The target is a KTSC domain-containing protein from Winslowiella.

Target sequence: MKRRSVNSSKIHTVAYDMENKLLEIEFQQRDIYRYQQVPLTVFHLLMAAESKGQFFAENIRHHYPANRIG

Starting nanobody, numbered sequentially rather than by an antibody scheme: QVQLQESGGGTVQPGGSLKLSCSAAPERTLRLVLMGWFRQAPGQEREFVAGINWRGGSTYYADSVKGRFTISRDNAMNAVYLQMNSVKAEDTAVYYCAADFYAGGRSRGPIAEYWGQGTQVTVSS

Modelled complex:
């Protein structure tokens, strides 16, 4: 799983595992959450969004099974 | 299941225009979440081109196509279109349509992603 730094006030890094459809988000506070069942299309829209924090809040945060991993 | 039908591929001159179409024919009660386009050139990874969130109609573009490509939709037909303007040699690729649906036709729960077979776009001088 390749981790990428992003330019966001809320999100520090993003990683995506295409085979298992796992999205990992490290927030600026350094906590890391894993989101399950996240389609490749959703990951790419997040990476293309002008406001990644807003996209996350609206389209990811409460829409996929999640757990803290760090 | 979901069947995606792509059309509109072909050969186009640099600087020219081409329009791709994709329609989704979901069986029964599947509910569309988003549709988009990806492309893959020989020896390269499949890359995102453009997408549209069905909920609010917001559009998203890869940096490499901003200002040149426009994604649009027809809600009644579950169809998405990619208008390709000012095409370049690097736009040569197989273009794939992708669509996400809620499994079971509900507005929550698991989302399944489906892909078309691809349509070739060739930009040649």

All structures and outcomes here are computer predictions, and none is measured.

## Mutant 1

In the binder's CDR3, Asp100 packs against target Pro39 and Thr41 and hydrogen-bonds to Thr41, while Ile111 touches target Pro39 and Tyr64. How do D100Y and I111L compare with the starting design, the first reference?

Result: The mutant underperforms badly in silico and has no reliable pose. Tyrosine may be too bulky here, although the leucine could also contribute.

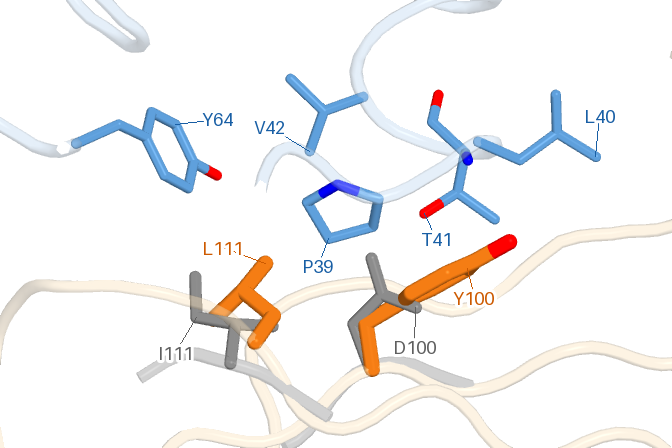
D100Y and I111L are overlaid on the reference pose near target Pro39, Thr41 and Tyr64, with old side chains gray, new ones orange and target residues blue. The close-ups each come from a single predicted structure, whose polar contacts are dashed; the description keeps to bonds found in a majority of the models.

## Mutant 2

Binder Leu34, in CDR1, rests against target Thr41. What does L34F do?

Result: It ranks lower. Phe34 keeps Thr41 and reaches target Leu45, but binder Asp100 loses its contact with target Pro39. In this setting, the ring may disturb neighboring packing.

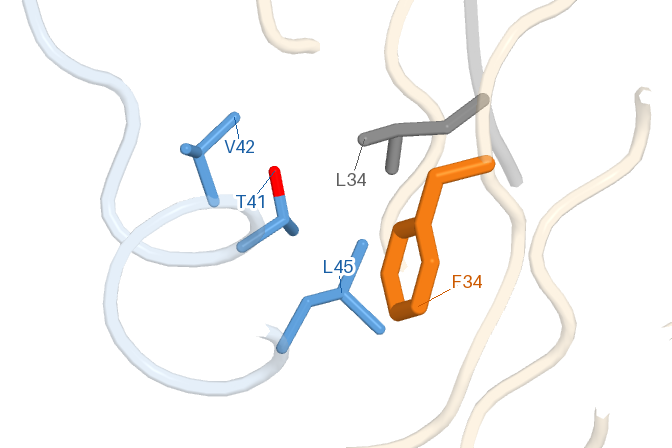
L34F is shown with target Thr41, Val42 and Leu45.

## Mutant 3

Binder Glu113, in CDR3, packs against target Pro39 and hydrogen-bonds to the backbone of target Leu40. What if E113D accompanies L34F, at the Thr41 contact?

Result: The pair underperforms the reference in silico, and its placement is uncertain. Aspartate keeps the charge but may be too short to reach the backbone. L34F already ranks lower alone, so the cost of E113D is unclear.

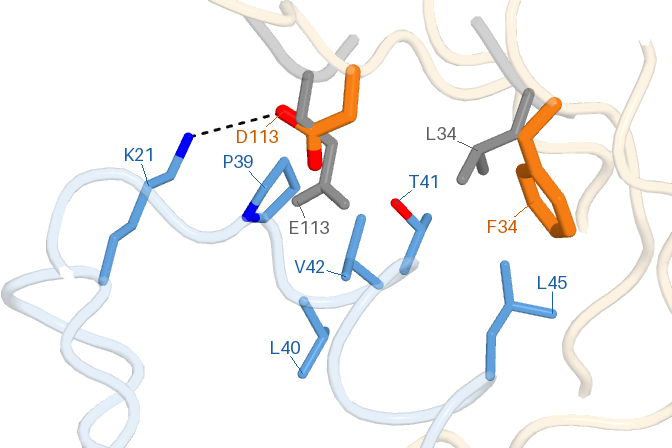
E113D and L34F appear with target Pro39, Leu40, Thr41 and Leu45.

## Mutant 4

Binder Asn53, in CDR2, hydrogen-bonds to target Asn59. How does N53E fare alongside E113D, which shortens the side chain bonded to target Leu40?

Result: The mutant ranks lower, without a dependable pose. Both changes alter hydrogen-bonding residues, and either could be responsible.

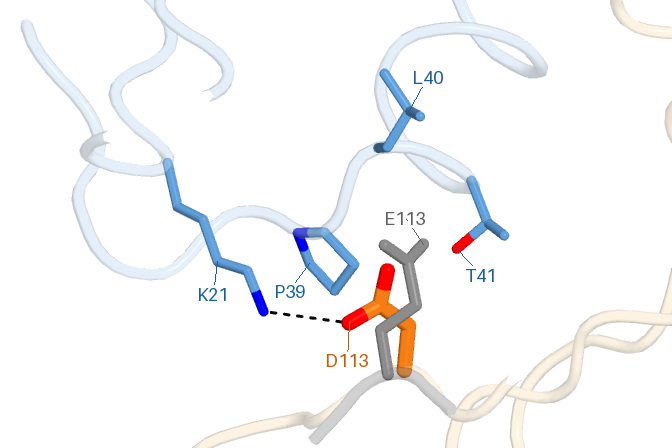
E113D is shown with target Lys21, Pro39, Leu40 and Thr41.

## Mutant 5

Binder Arg55, in CDR2, grazes target Glu58, and binder Asp100 sits against target Pro39 and Thr41. What follows from R55K with D100F?

Result: The ranking falls far below the reference, and no convincing pose emerges. Lysine preserves the charge at a marginal contact, so suspicion falls on another aromatic ring at position 100.

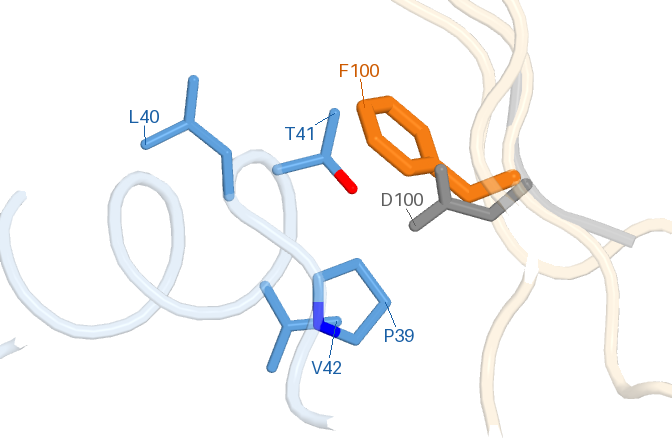
D100F is overlaid on the reference pose beside target Pro39, Leu40, Thr41 and Val42.

## Mutant 6

Binder Asp100 and Glu113 hydrogen-bond to target Thr41 and the Leu40 backbone, respectively. What happens when D100T and E113Q remove both negative charges?

Result: This mutant underperforms in silico and cannot be placed reliably. Glutamine's amide may be a poorer partner for the backbone than a carboxylate, but its effect cannot be separated from the threonine's.

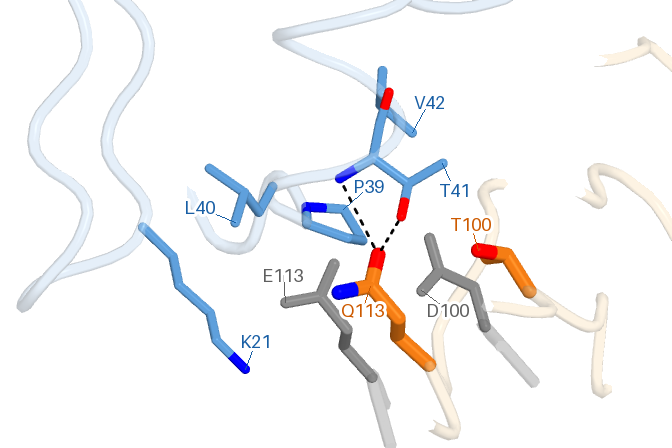
E113Q and D100T appear with target Pro39, Leu40 and Thr41.

## Mutant 7

Binder Ser58, in CDR2, has no lasting target contact, while Asp100 touches target Pro39 and Thr41. How do S58R and D100V rank?

Result: The mutant outperforms in silico and becomes the reference, carrying both changes forward. Val100 packs against Pro39 and gives up the hydrogen bond, while Arg58 only brushes target Gln54. A compact, nonpolar side chain may suit the proline ring better than a charged one, though neither change is tested alone.

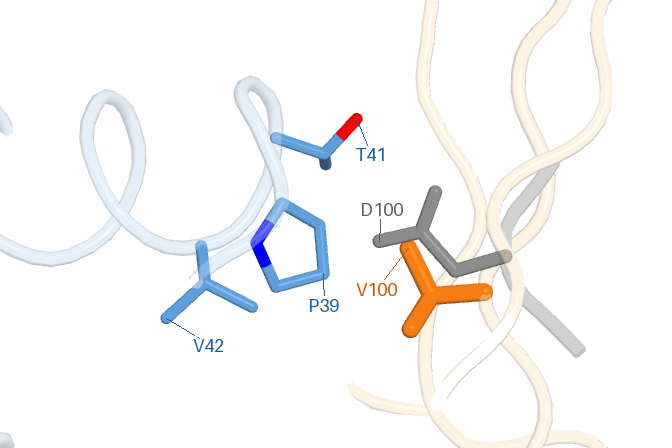
D100V is shown with target Pro39, Thr41 and Val42.

## Mutant 8

Binder Gly56, in CDR2, makes no steady target contact, and Val100 now lies against target Pro39. What is the effect of G56D with V100Y?

Result: It ranks far lower, with no trustworthy pose. Every mutant with an aromatic residue at position 100 has fallen sharply, which suggests limited room, although each carries a second change.

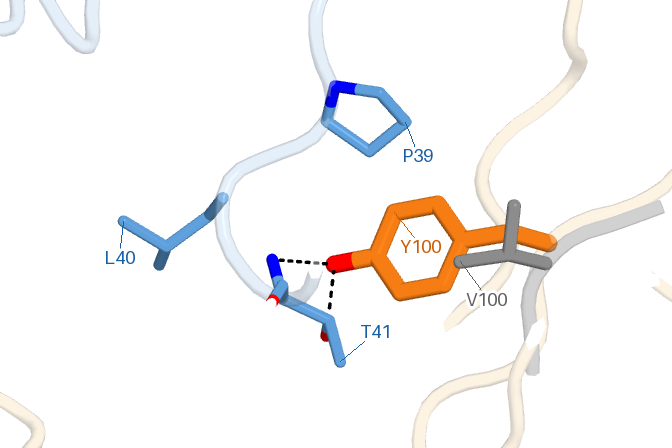
V100Y is shown with target Pro39, Leu40 and Thr41.

## Mutant 9

Binder Tyr60, in CDR2, covers target Leu45, Ala48, Ala49 and Phe55. Binder Tyr102, in CDR3, packs against and hydrogen-bonds to target His63. How do Y60A and Y102K fare?

Result: They underperform in silico. Ala60 retains only Ala48, and Lys102 hardly reaches His63. Binder Phe48 loses target Leu45, and binder Asn53 loses its hydrogen bond. New contacts from binder Leu34, Val100 and Ile111 apparently cannot make up for uncovering a hydrophobic patch and loosening the hold of position 102 on His63.

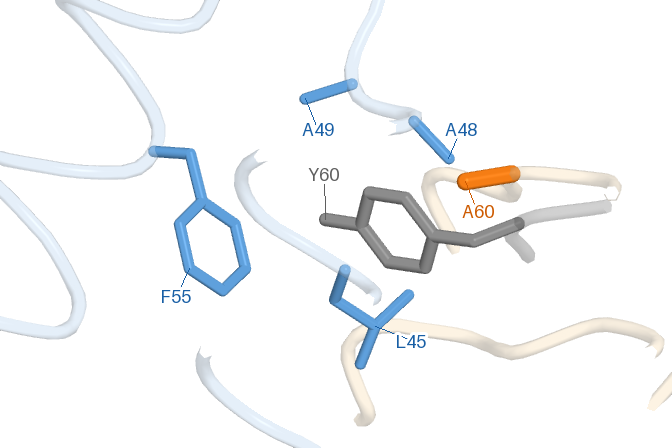
Y60A appears with target Leu45, Ala48, Ala49 and Phe55.

## Mutant 10

In the current reference, binder Leu34 touches target Val42 and Leu45, while its CDR1 neighbor Val33 has no regular target contact. What do V33N and L34F do here?

Result: The mutant ranks higher and becomes the reference, with both changes kept. Phe34 holds Val42 and Leu45 and extends to target Phe55 and Asn59, while Asn33 makes no steady contact. Binder Val100 gains target Thr41, and binder Asn53 loses its hydrogen bond to Asn59.

The ring plausibly fills a hydrophobic surface between target helices. Since L34F ranks lower in the starting design, any benefit seems to depend on context, perhaps Val100, Arg58 or Asn33.

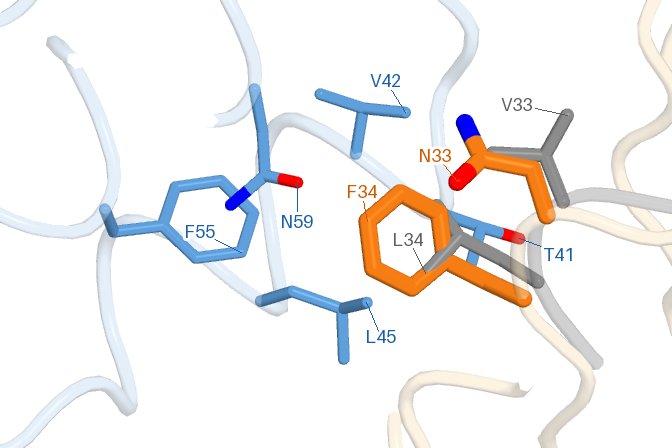
L34F and V33N are shown with target Val42, Leu45, Phe55 and Asn59.

## Mutant 11

Binder Phe34 spans target Val42, Leu45, Phe55 and Asn59. How does the larger ring system of F34W compare?

Result: It underperforms by a wide margin in silico. Trp34 touches target Thr41 and Leu45 but loses the other partners. Binder Trp115 gains Thr41, while binder Val100 loses target Pro39. The indole is probably too large to sit where the phenyl ring does.

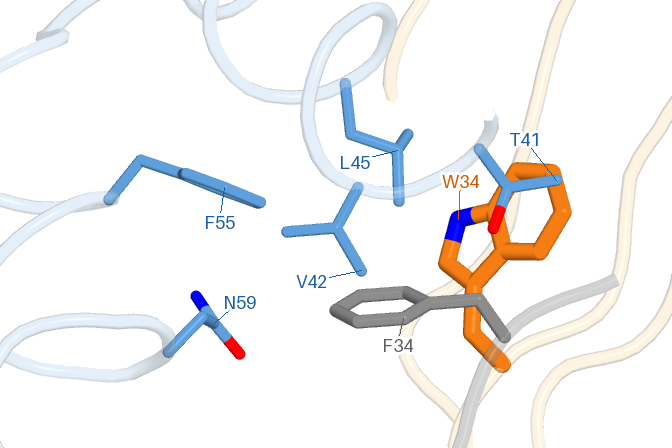
F34W appears with target Thr41, Val42, Leu45, Phe55 and Asn59.

## Mutant 12

In the binder's CDR2, Gly51 lightly touches target Leu45, and Arg58 skims target Gln54. What comes of G51F with R58Q?

Result: The pair ranks far lower. Phe51 packs against target Thr41 and Leu45, and Gln58 makes no lasting contact. Binder Phe48 and Tyr102 gain packing, but binder Phe34 loses target Val42, and binder Glu113 loses its bond to the Leu40 backbone. The added ring may wedge the surfaces out of alignment, though losing arginine could also matter.

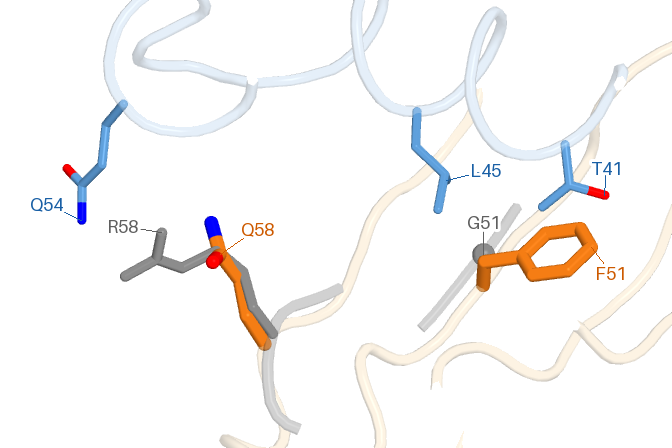
G51F and R58Q are shown with target Thr41, Leu45 and Gln54.

## Mutant 13

Binder Ile111 lies against target Pro39 and Tyr64. How does I111P rank?

Result: This single change outperforms in silico, and the mutant becomes the reference. Pro111 packs against target His63 and Tyr64, while neighboring binder Pro110 gains target Gln37 and Pro65. Proline restricts the backbone, so the consecutive prolines may hold CDR3 in a shape that fits these target loops.

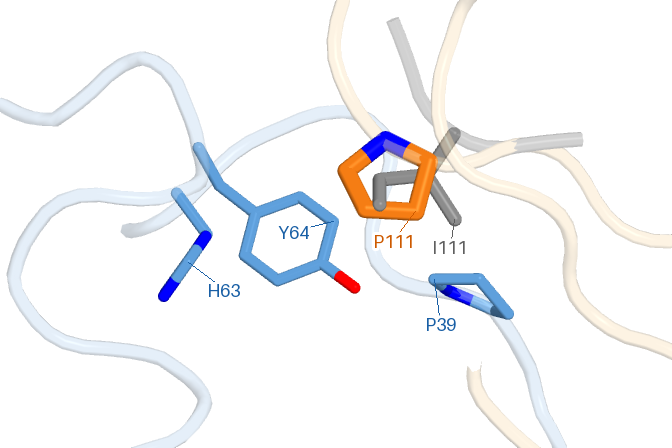
I111P appears with target Pro39, His63 and Tyr64.

## Mutant 14

Binder Phe34 contacts target Val42, Leu45, Phe55 and Asn59, while binder Ala98, in CDR3, just reaches target Thr41. What is the outcome of F34L with A98R?

Result: The mutant ranks far below the reference. Leu34 keeps only Val42 and Leu45, and Arg98 merely grazes target Leu40 and Thr41. Binder Trp115 loses Leu40, although binder Tyr102 gains target His63. Reduced coverage at position 34 and crowding by a long, charged side chain may both contribute.

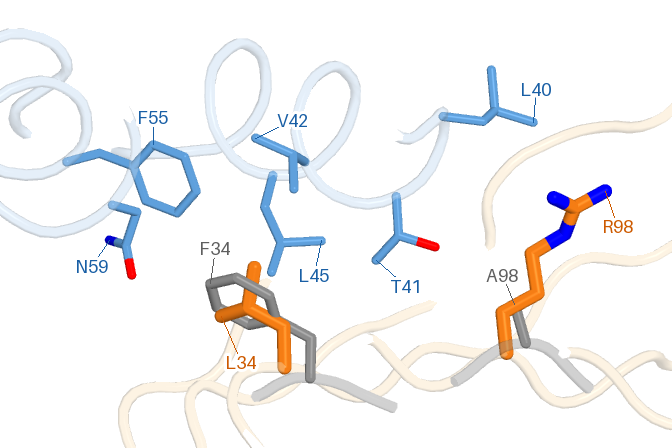
F34L and A98R are shown with target Leu40, Thr41, Val42, Leu45, Phe55 and Asn59.

## Mutant 15

Binder Tyr60 lies across target Leu45, Ala48, Ala49 and Phe55, and binder Pro111 meets target His63 and Tyr64. How do Y60K and P111D perform?

Result: They underperform heavily in silico, leaving the pose unresolved. Both put a charge where a ring provides packing, and Asp111 also removes proline's constraint. Either could explain the drop.

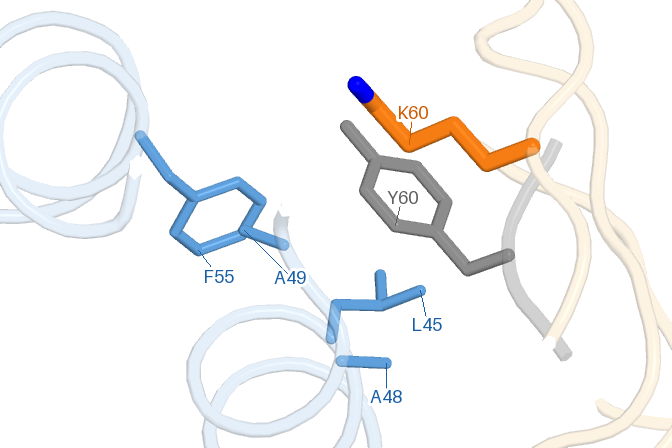
Y60K appears with target Leu45, Ala48, Ala49 and Phe55.

## Mutant 16

Binder Asn53 now makes only glancing contact with target Asn59. What does N53E do alone?

Result: It ranks about level, and the reference stays. Glu53 brushes target Phe55 and Asn59, while binder Pro110 loses target Tyr64 and Pro65, a distant effect that the contacts do not explain. Position 53 seems to contribute little in this setting.

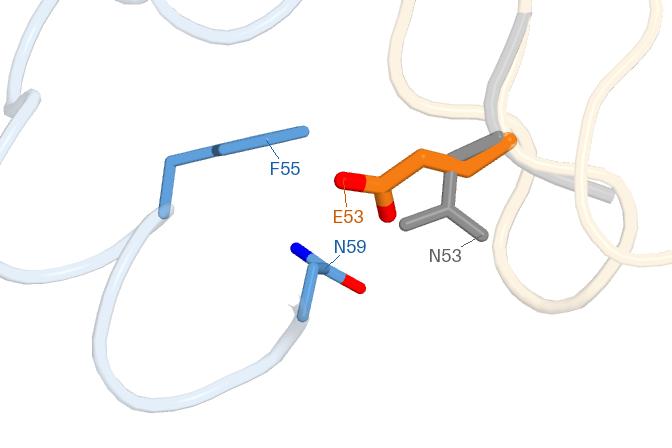
N53E is shown with target Phe55 and Asn59.

## What the predictions favor

The best design is mutant 13, which carries V33N, L34F, S58R, D100V and I111P. It ranks far higher than the starting design, and its interface is predicted with confidence.

Final sequence: QVQLQESGGGTVQPGGSLKLSCSAAPERTLRLNFMGWFRQAPGQEREFVAGINWRGGRTYYADSVKGRFTISRDNAMNAVYLQMNSVKAEDTAVYYCAAVFYAGGRSRGPPAEYWGQGTQVTVSS

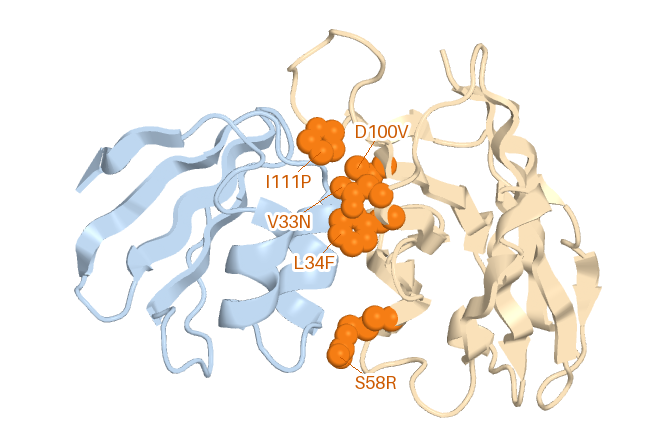
The final complex shows the target in pale blue, the binder in pale orange and side chains that differ from the start as orange spheres.

The predictions favor aromatic coverage of the target's helices. Binder Phe34, in its final context, covers target Val42, Leu45, Phe55 and Asn59, and binder Tyr60 covers target Leu45, Ala48, Ala49 and Phe55. Framework Phe38, Phe48 and Trp115, never varied here, together pack against target Leu40, Thr41, His44 and Leu45.

In CDR3, the favored arrangement has a compact, nonpolar Val100 against target Pro39 and Thr41. Binder Glu113 reaches the backbone of target Leu40 and Thr41 and also hydrogen-bonds to the Thr41 side chain. Binder Pro110 and Pro111 fit the target loops at Gln37 and His63 to Pro65.

The clearest change to avoid is tryptophan at binder position 34. Paired changes also argue, less directly, against aromatics at 100 or 51, arginine at 98, alanine or lysine at 60, aspartate at 111, and aspartate or glutamine at 113. Extra bulk appears useful only where it fits without displacing neighboring contacts.